# Mutating a minibinder against a Kocuria rhizophila metallo-endopeptidase

The target was an ImmA/IrrE family metallo-endopeptidase from Kocuria rhizophila.

Target sequence: MHEPFDPWQWAADHGTPIRQARLEHARGYTDGHTIWLDDAHTAAEARCTLTHEIVHLCNGHRTHQPPKEEWRVRAATARLLIPDVTWIRDWPGTVWELADELDVTPEVIRDRVRVWERTRT

Starting binder: MKPLEKMTKNELAILLSKAYIGFLAGNEKKYSKEEAIEAIKIFLKKLKKDPEISNKRAEIFAKELAKILKKQ

In silico complex, binder last:
């Protein structure tokens, strides 16, 4: 299993500027060159949002994507941040406790569960 | 995009990292499997003589991409 994705290190390695500002309509966005993050967030939210925007950037997304494509971005984000499925499979505690343990949002945990459930069939 | 054999090691590292994330998201239309395989081979040859730390992280992405492409 691969180590969890580090989006801050990825951006540094690739020279991708990250800007924080008050955003009107999103937690983050990208124009294909720069990534913008809403400045009202926890560290876990920033990490998840930044990863999500990197996936958009790598797929050439510059505008709104249809729901099917957005799911593919979310699924890739969850796989990058939670590469080891045993965390999902074997966790005895709450989603909130797991999100804290893995430094992700509960939304990413839920997406990772959905990825795992779909690959079981 | 310029020919793969004219790309520097760093340019290939960027390409391969982006390709890995693209294939993970199911976007095979952006990067052909054949181009990705060739880029991996060229990158790994160039890496052997100058292993910068950022290149070591890119090597991880290249090897993971190779695993994905083998399963397809």
């Amino acid at each position: 299993m691969h180590e969890p994705f580090d989006p801050w290190q990825w951006a540094a390695d690739h020279g991708t500027p990250i800007r924080q500002a008050r955003l009107e309509h999103a937690r983050g966005y990208t124009d294909g060159h720069t990534i913008w993050l809403d400045d009202a967030h926890t560290a876990a939210e920033a990490r998840c949002t930044l990863t999500h925007e990197i996936v958009h950037l790598c797929n050439g997304h510059r505008t709104h994507q249809p729901p099917k494509e957005e799911w593919r971005v979310r699924a890739a984000t969850a796989r990058l941040l939670i590469p080891d499925v045993t965390w999902i499979r074997d966790w005895p505690g709450t989603v909130w406790e797991l999100a804290d343990e893995l430094d992700v949002t509960p939304e990413v945990i839920r997406d990772r569960v959905r990825v795992w459930e779909r690959t079981r069939t | 995009m310029k020919p793969l054999e004219k790309m520097t090691k760093n340019e290939l590292a960027i390409l391969l990292s982006k390709a890995y994330i693209g294939f993970l998201a199911g976007n095979e239309k952006k990067y052909s499997k054949e181009e990705a395989i060739e880029a991996i081979k060229i990158f790994l040859k160039k890496l052997k003589k100058d292993p910068e730390i950022s290149n070591k992280r890119a090597e991880i992405f290249a090897k993971e991409l190779a695993k994905i492409l083998k399963k397809q």

All structures and binding outcomes here were predicted from modeled interfaces, not measured.

## Trial 1: I21->R, G22->K, I60->T

In the binder's first helix, I21 packed against target F5, W10, V55 and C58, while G22 grazed target N59. I60, in the third helix, brushed target H2. Together, I21->R, G22->K and I60->T were predicted to impair binding severely, and the starting design remained the current lead. No reliable complex emerged. Placing charged arginine in a hydrophobic patch was the likeliest cause, though it was not tested alone.

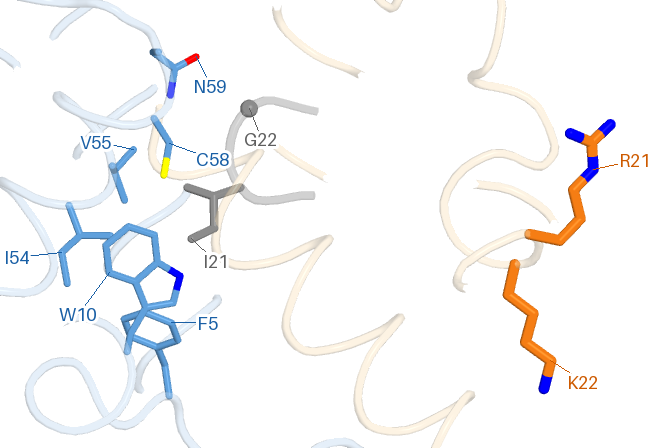
I21->R and G22->K are overlaid on the earlier pose near target F5, W10, V55, C58 and N59, with old side chains gray, new ones orange and target residues blue. In every panel, a dashed line is a polar contact in that particular model; the description keeps to bonds found in a majority of the models.

## Trial 2: I60->Y

I60->Y enlarged the binder residue that skimmed target H2. The variant ranked worse and had no dependable pose. So marginal a contact did not explain the loss, although the bulky ring may have disturbed the binder's own packing.

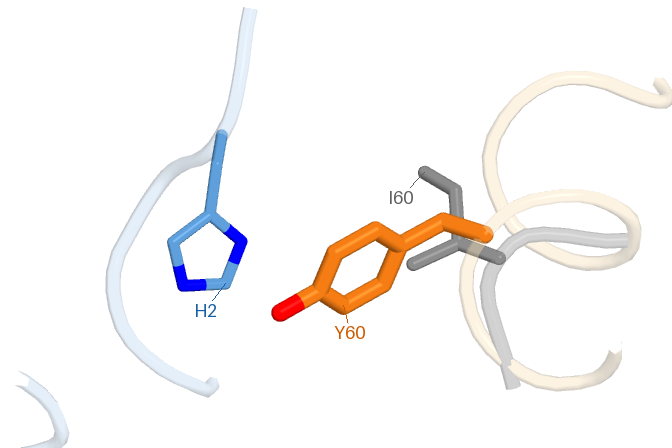
I60->Y is shown beside target H2.

## Trial 3: S17->G

S17->G removed a first-helix side chain from a position hydrogen-bonded to target W10 and H14. The mutation was computed to be strongly unfavorable, and the binder could not be placed with confidence. Glycine lacks the hydroxyl and also destabilizes helices, so both effects probably mattered.

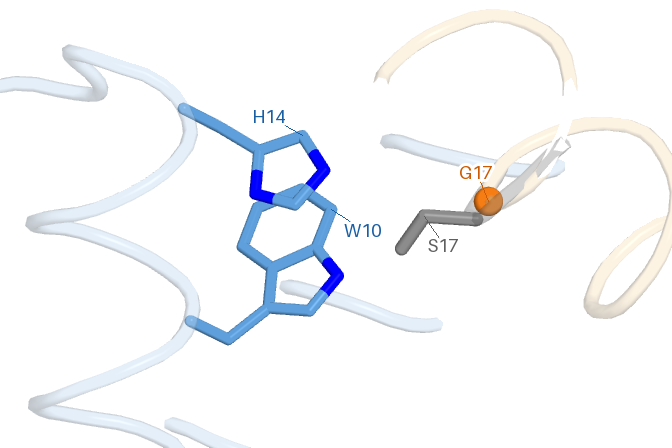
S17->G is overlaid on the earlier pose near target W10 and H14.

## Trial 4: I14->K, S17->V

I14->K replaced a first-helix residue resting on target H14, and S17->V replaced the hydrogen-bonding partner of target W10 and H14. This pair ranked far worse, with no convincing pose. Valine, like glycine, has no hydroxyl, which suggested a need for one at position 17, although the lysine may have contributed.

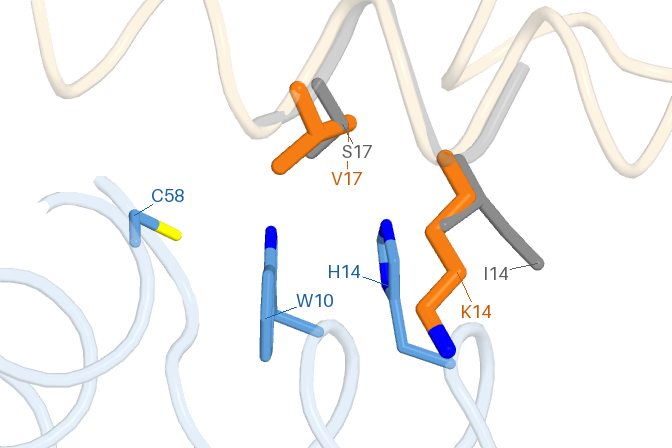
I14->K and S17->V are overlaid on the earlier pose near target W10, H14 and C58.

## Trial 5: L24->F, R57->K

Binder L24, in the first helix, lay against target A76, R79 and L80. R57, in the third, touched target Q9 and formed a salt bridge with target D13. L24->F with R57->K was predicted to impair binding greatly. The model settled on no clear arrangement. Lysine preserved the charge, so crowding by phenylalanine seemed the more plausible cause.

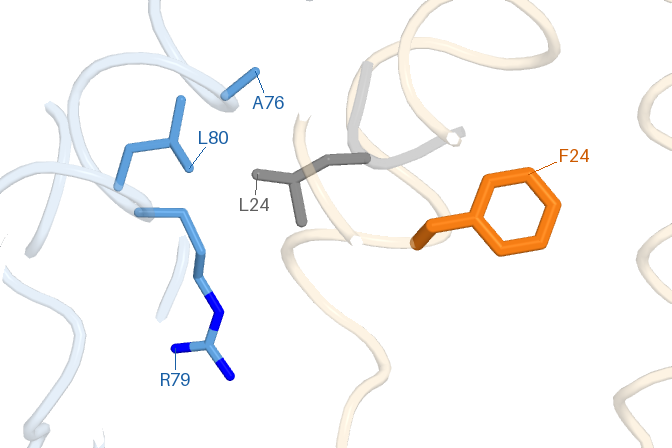
L24->F is shown with target A76, R79 and L80.

## Trial 6: I14->T, F61->N

I14->T and F61->N put polar side chains where the binder had touched target H14 and, from its third helix, target F5 and W10. The combination was computed to be unfavorable, and its pose was uncertain. Asparagine was probably a poor cover for those aromatic rings, but its effect could not be separated from the threonine's.

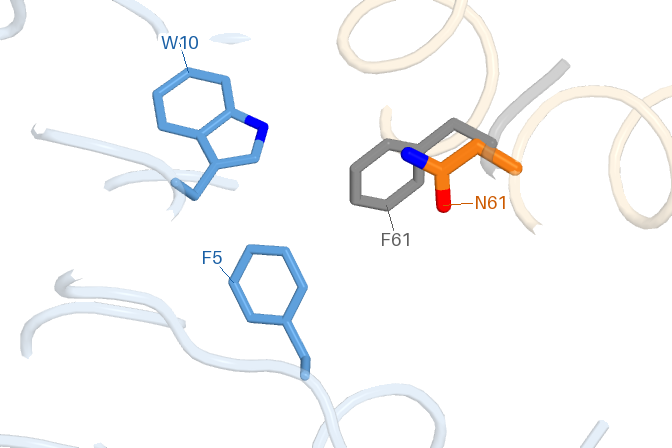
F61->N is shown with target F5 and W10.

## Trial 7: A25->S, K30->M

Binder A25, in the first helix, lightly touched target V55, N59, R72 and A76, and loop residue K30 leaned on target N59. A25->S with K30->M was predicted to improve binding, and the variant became the current lead.

S25 hydrogen-bonded to target N59, while M30 packed against target N59 and G60. Binder K18 also gained contact with target W10. A small hydroxyl and a flexible nonpolar chain apparently suited the surface around N59, though either could have supplied the gain.

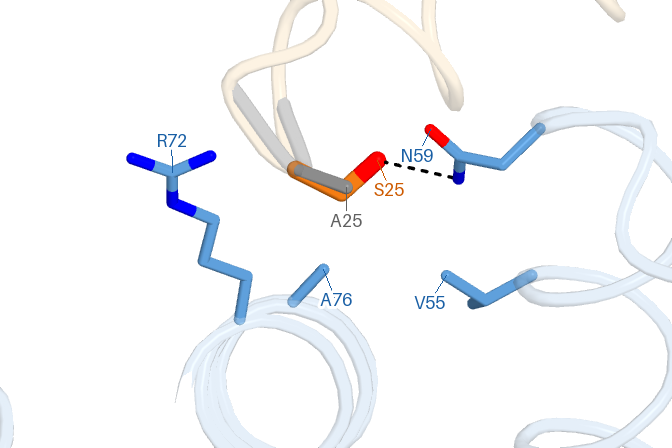
A25->S is shown among target V55, N59, R72 and A76.

## Trial 8: K6->E, I14->N

K6->E altered a binder loop residue with no lasting target contact, and I14->N altered the one against target H14. The variant ranked worse than the current lead. N14 hydrogen-bonded with target D13 and H14, and other contacts formed. However, binder M30, Y31 and F61 lost interactions with target G60, C58 and W10, respectively, which perhaps outweighed the additions.

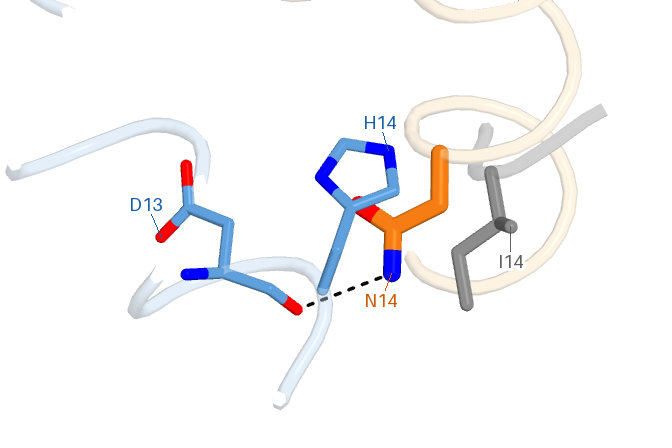
I14->N is shown with target D13 and H14.

## Trial 9: N27->S, F61->L, E64->D

Binder loop residue N27 hydrogen-bonded to target N59. F61 covered target M1, F5 and W10, and E64, also in the third helix, hydrogen-bonded to the backbone of target M1. N27->S, F61->L and E64->D were together computed to be highly unfavorable. The binder adopted another pose, with L61 on target V95 and W96. Shortening three side chains at once may have weakened its hold on the original site.

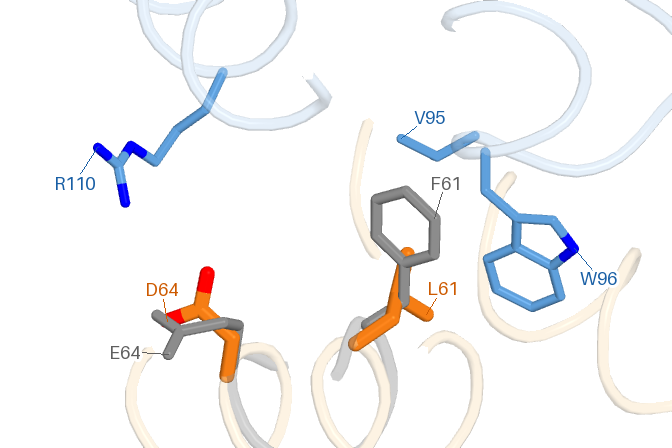
F61->L and E64->D are shown near target V95, W96 and R110, with the old binder laid onto the new pose.

## Trial 10: I14->N, S54->V, R57->Q

I14->N again changed the binder residue on target H14, and S54->V changed a loop position without steady target contact. R57->Q replaced the arginine that touched target Q9 and paired with target D13. This variant ranked better and took over as the current lead.

N14 hydrogen-bonded to the backbone of target D13 and, through its own backbone, to target H14. Q57 packed on target F5 and D6 and hydrogen-bonded to the D6 backbone, while V54 stayed off the interface. Binder I21 reached target L80 and binder N55 met target D13, although S17 lost its bond to target H14 and F61 left target W10. The salt bridge was thus dispensable, perhaps because neutral amides compensated. Since I14->N had also appeared in trial 8, it was no guarantee of a gain.

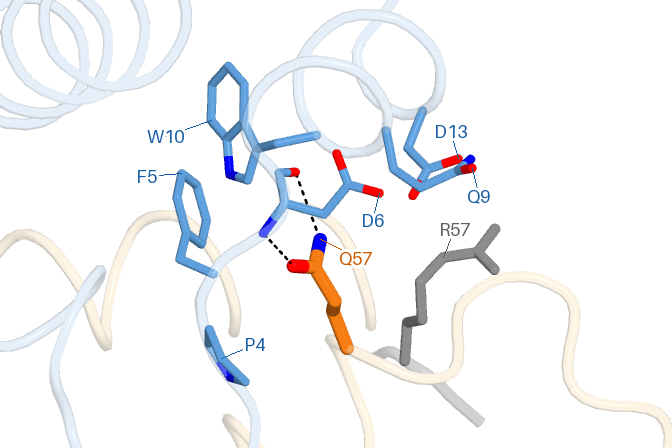
R57->Q is shown with target F5, D6, Q9, W10 and D13.

## Trial 11: L24->M, N27->L, N55->H

Binder L24 sat on target A76, R79 and L80, N27 bonded to target N59, and loop residue N55 touched target D13. L24->M, N27->L and N55->H were predicted to impair binding sharply. No trustworthy pose remained. Leucine could not reproduce the amide's hydrogen bonding, one possible cause among the three changes.

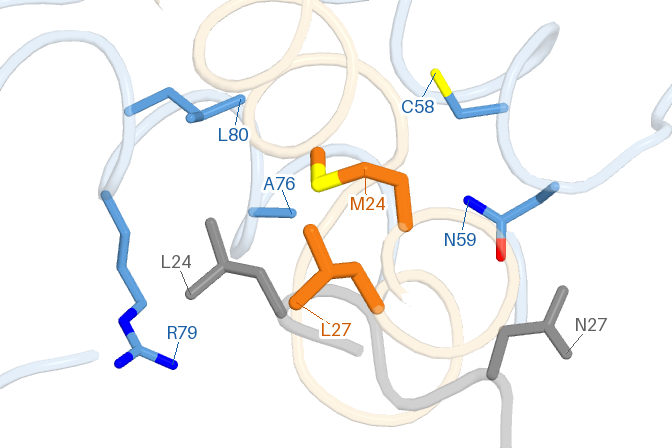
L24->M and N27->L are overlaid on the earlier pose near target N59, A76, R79 and L80.

## Trial 12: F61->L

F61->L, now made alone, shrank the binder side chain lying on target M1 and F5. It ranked far better and was carried forward as the current lead.

L61 kept both contacts. Elsewhere, binder Y31 packed on target C58, N55 hydrogen-bonded to the backbone of target D13, and Q57 touched target Q9. Leucine probably let the binder seat more closely while retaining the nonpolar surface that asparagine lacked. The result in trial 9 therefore seemed to reflect the accompanying mutations or the different background.

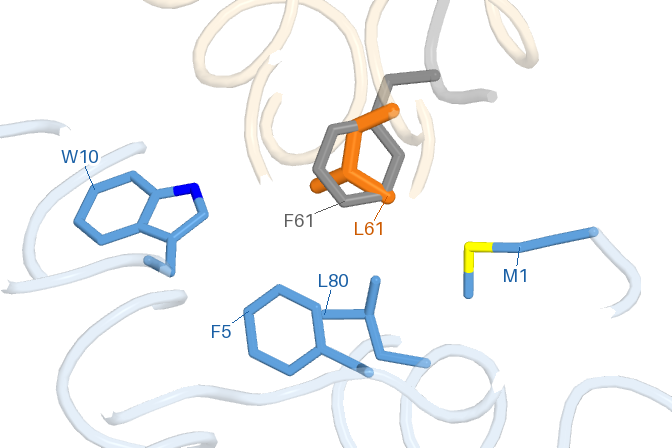
F61->L is shown with target M1, F5, W10 and L80.

## Trial 13: Y31->S

Binder loop residue Y31 packed on target C58 and hydrogen-bonded to its backbone. Y31->S was computed to be unfavorable. S31 made no steady target contact, and neighboring M30 lost its hold on target N59 and G60. Serine retained a hydroxyl but presumably lacked the reach to use it or to brace the loop.

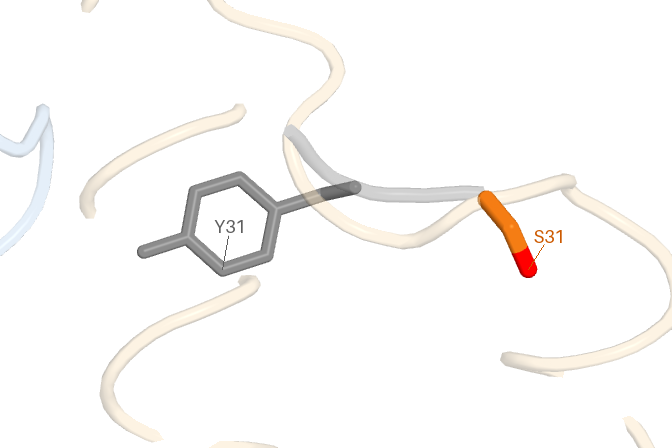
Y31->S is shown with the old binder laid onto the new pose.

## Trial 14: I21->V, L24->V, K56->R

Binder I21 spanned target F5, W10, V55, C58 and L80, and L24 met target A76, R79 and L80. K56, in the third helix, grazed target D13. With I21->V, L24->V and K56->R, the design ranked far worse. V21 retained only target V55 and C58, V24 no longer packed on target R79 or L80, and R56 remained peripheral. The shorter valines most likely left the hydrophobic patch underfilled.

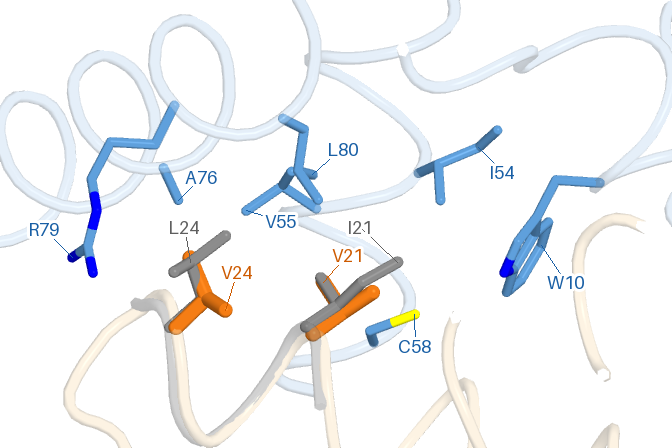
I21->V and L24->V are shown with target W10, V55, C58, A76, R79 and L80.

## Trial 15: Q57->E, I60->V

Binder Q57 packed on target F5, D6, Q9 and W10 and hydrogen-bonded with target D6 and D13, while I60 touched target M1. Q57->E with I60->V was predicted to impair binding substantially. Neither new residue held a stable target contact. Repulsion between glutamate and the two target aspartates was a reasonable explanation, though the smaller valine may have added to the loss.

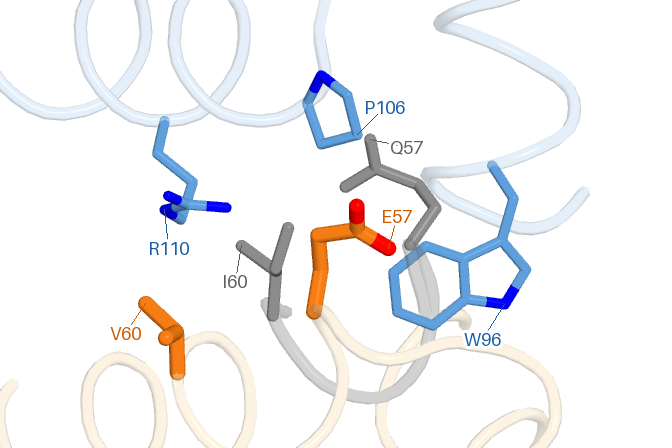
Q57->E and I60->V are shown near target W96, P106 and R110, with the old binder laid onto the new pose.

## Trial 16: N27->D, A58->Q

N27->D put a charge on the binder residue bonded to target N59. A58->Q enlarged a third-helix residue that touched target D13 and bonded to it through the backbone. The pair was computed to be very unfavorable.

D27 formed a salt bridge with target R72 in place of the N59 bond. Q58 still touched target D13 but lost the backbone bond, and binder Y31 and N55 lost their bonds to target C58 and D13. The new ion pair apparently could not offset this disruption.

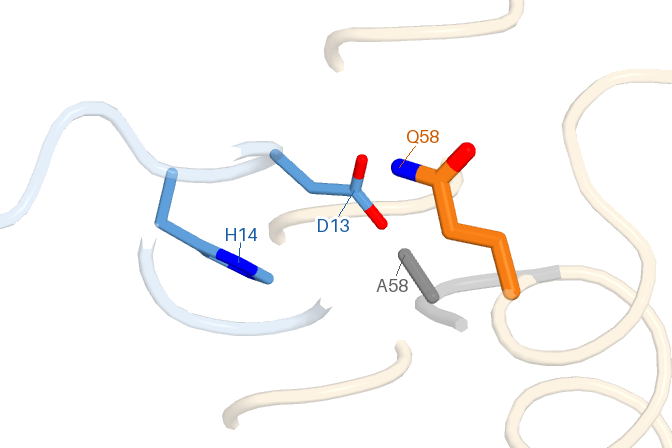
A58->Q is shown with target D13 and H14.

## Trial 17: I21->K, L24->I

I21->K changed the binder residue amid target F5, W10, V55, C58 and L80, and L24->I reshaped the one on target A76, R79 and L80. The design ranked far worse and could not be docked reliably. As with arginine in trial 1, burying a charge at position 21 was the probable difficulty, although isoleucine's different branching could also have mattered.

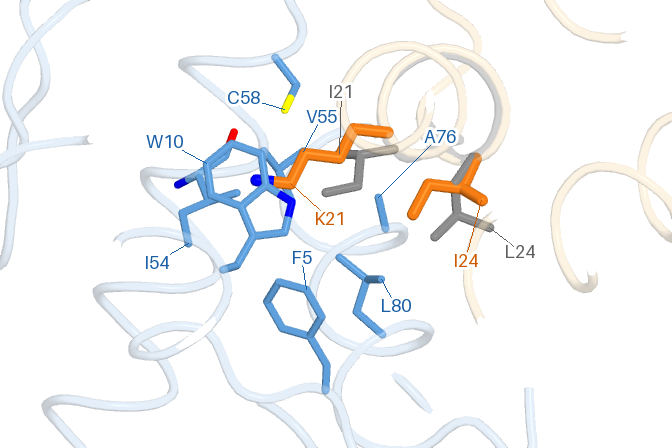
I21->K and L24->I are overlaid on the earlier pose near target F5, W10, V55, C58, A76 and L80.

## Trial 18: L24->T, S25->Q, Q57->E

Binder L24 contacted target A76, R79 and L80, S25 bonded to target N59, and Q57 lay among target F5, D6, Q9, W10 and D13. L24->T, S25->Q and Q57->E were predicted to impair binding heavily.

The binder moved, placing T24 on target V113, Q25 by target R89, and E57 in a salt bridge with target R110. Lost nonpolar packing and charge repulsion may both have disfavored the original site, and the new contacts did not appear to compensate.

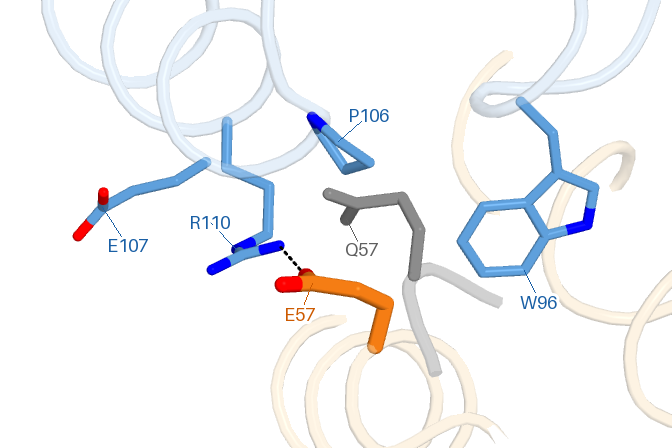
Q57->E is shown near target W96, P106, E107 and R110, with the old binder laid onto the new pose.

## Trial 19: N27->R, Y31->W, L61->F

N27->R, Y31->W and L61->F enlarged the binder residues that met target N59, target C58, and target M1 and F5, respectively. The set was computed to be strongly unfavorable. The pose shifted, leaving R27 barely against target R89 and D90, W31 without a steady partner, and F61 on target V95, P106 and R110. Reversing the mutation of trial 12 probably contributed, as may the bulkier loop.

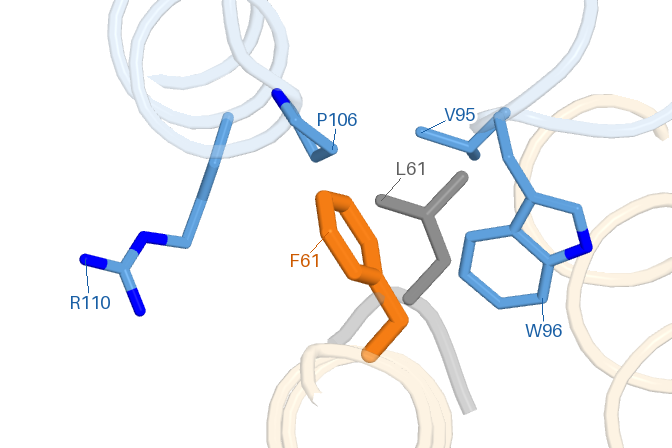
L61->F is shown near target V95, W96, P106 and R110, with the old binder laid onto the new pose.

## The final design

The best design overall came from trial 12 and carried I14->N, A25->S, K30->M, S54->V, R57->Q and F61->L. It ranked far better than the start, with a confidently predicted interface.

Final binder: MKPLEKMTKNELANLLSKAYIGFLSGNEKMYSKEEAIEAIKIFLKKLKKDPEIVNKQAEILAKELAKILKKQ

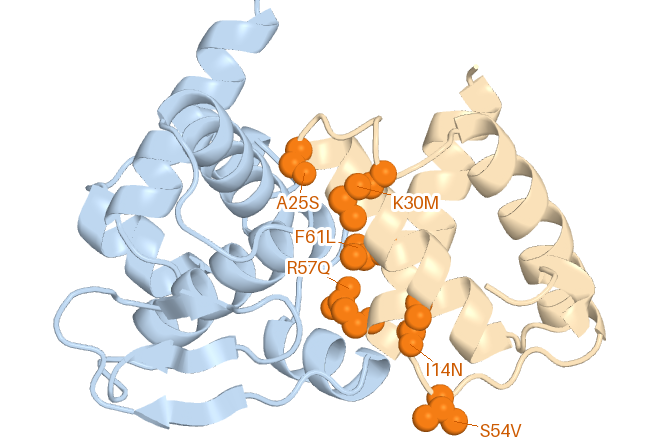
The final complex is shown with the target pale blue, the binder pale orange, and side chains that differ from the start as orange spheres.

## What the predictions favored

The predictions favored a closely fitted aliphatic center: binder I21 on target F5, W10, V55, C58 and L80, and binder L24 on target A76, R79 and L80. Every replacement at these positions ranked far worse, though always alongside other mutations. At binder position 61, against target M1 and F5, leucine was preferred to phenylalanine.

Around this center, the models favored neutral hydrogen-bonding groups. Single mutations supported binder S17, bonded to target W10, and Y31, reaching target C58. With less direct evidence, they favored binder S25, N27 and nonpolar M30 around target N59, and the amides N14, N55 and Q57 along the target stretch from F5 to H14.

The predictions argued against losing the hydroxyl at binder position 17, shortening 31 or placing tyrosine at 60. Combined mutations also cautioned against a charge at 21, an acid at 57, replacing N27 or enlarging A58, and against counting on a new salt bridge to repay lost packing and hydrogen bonds.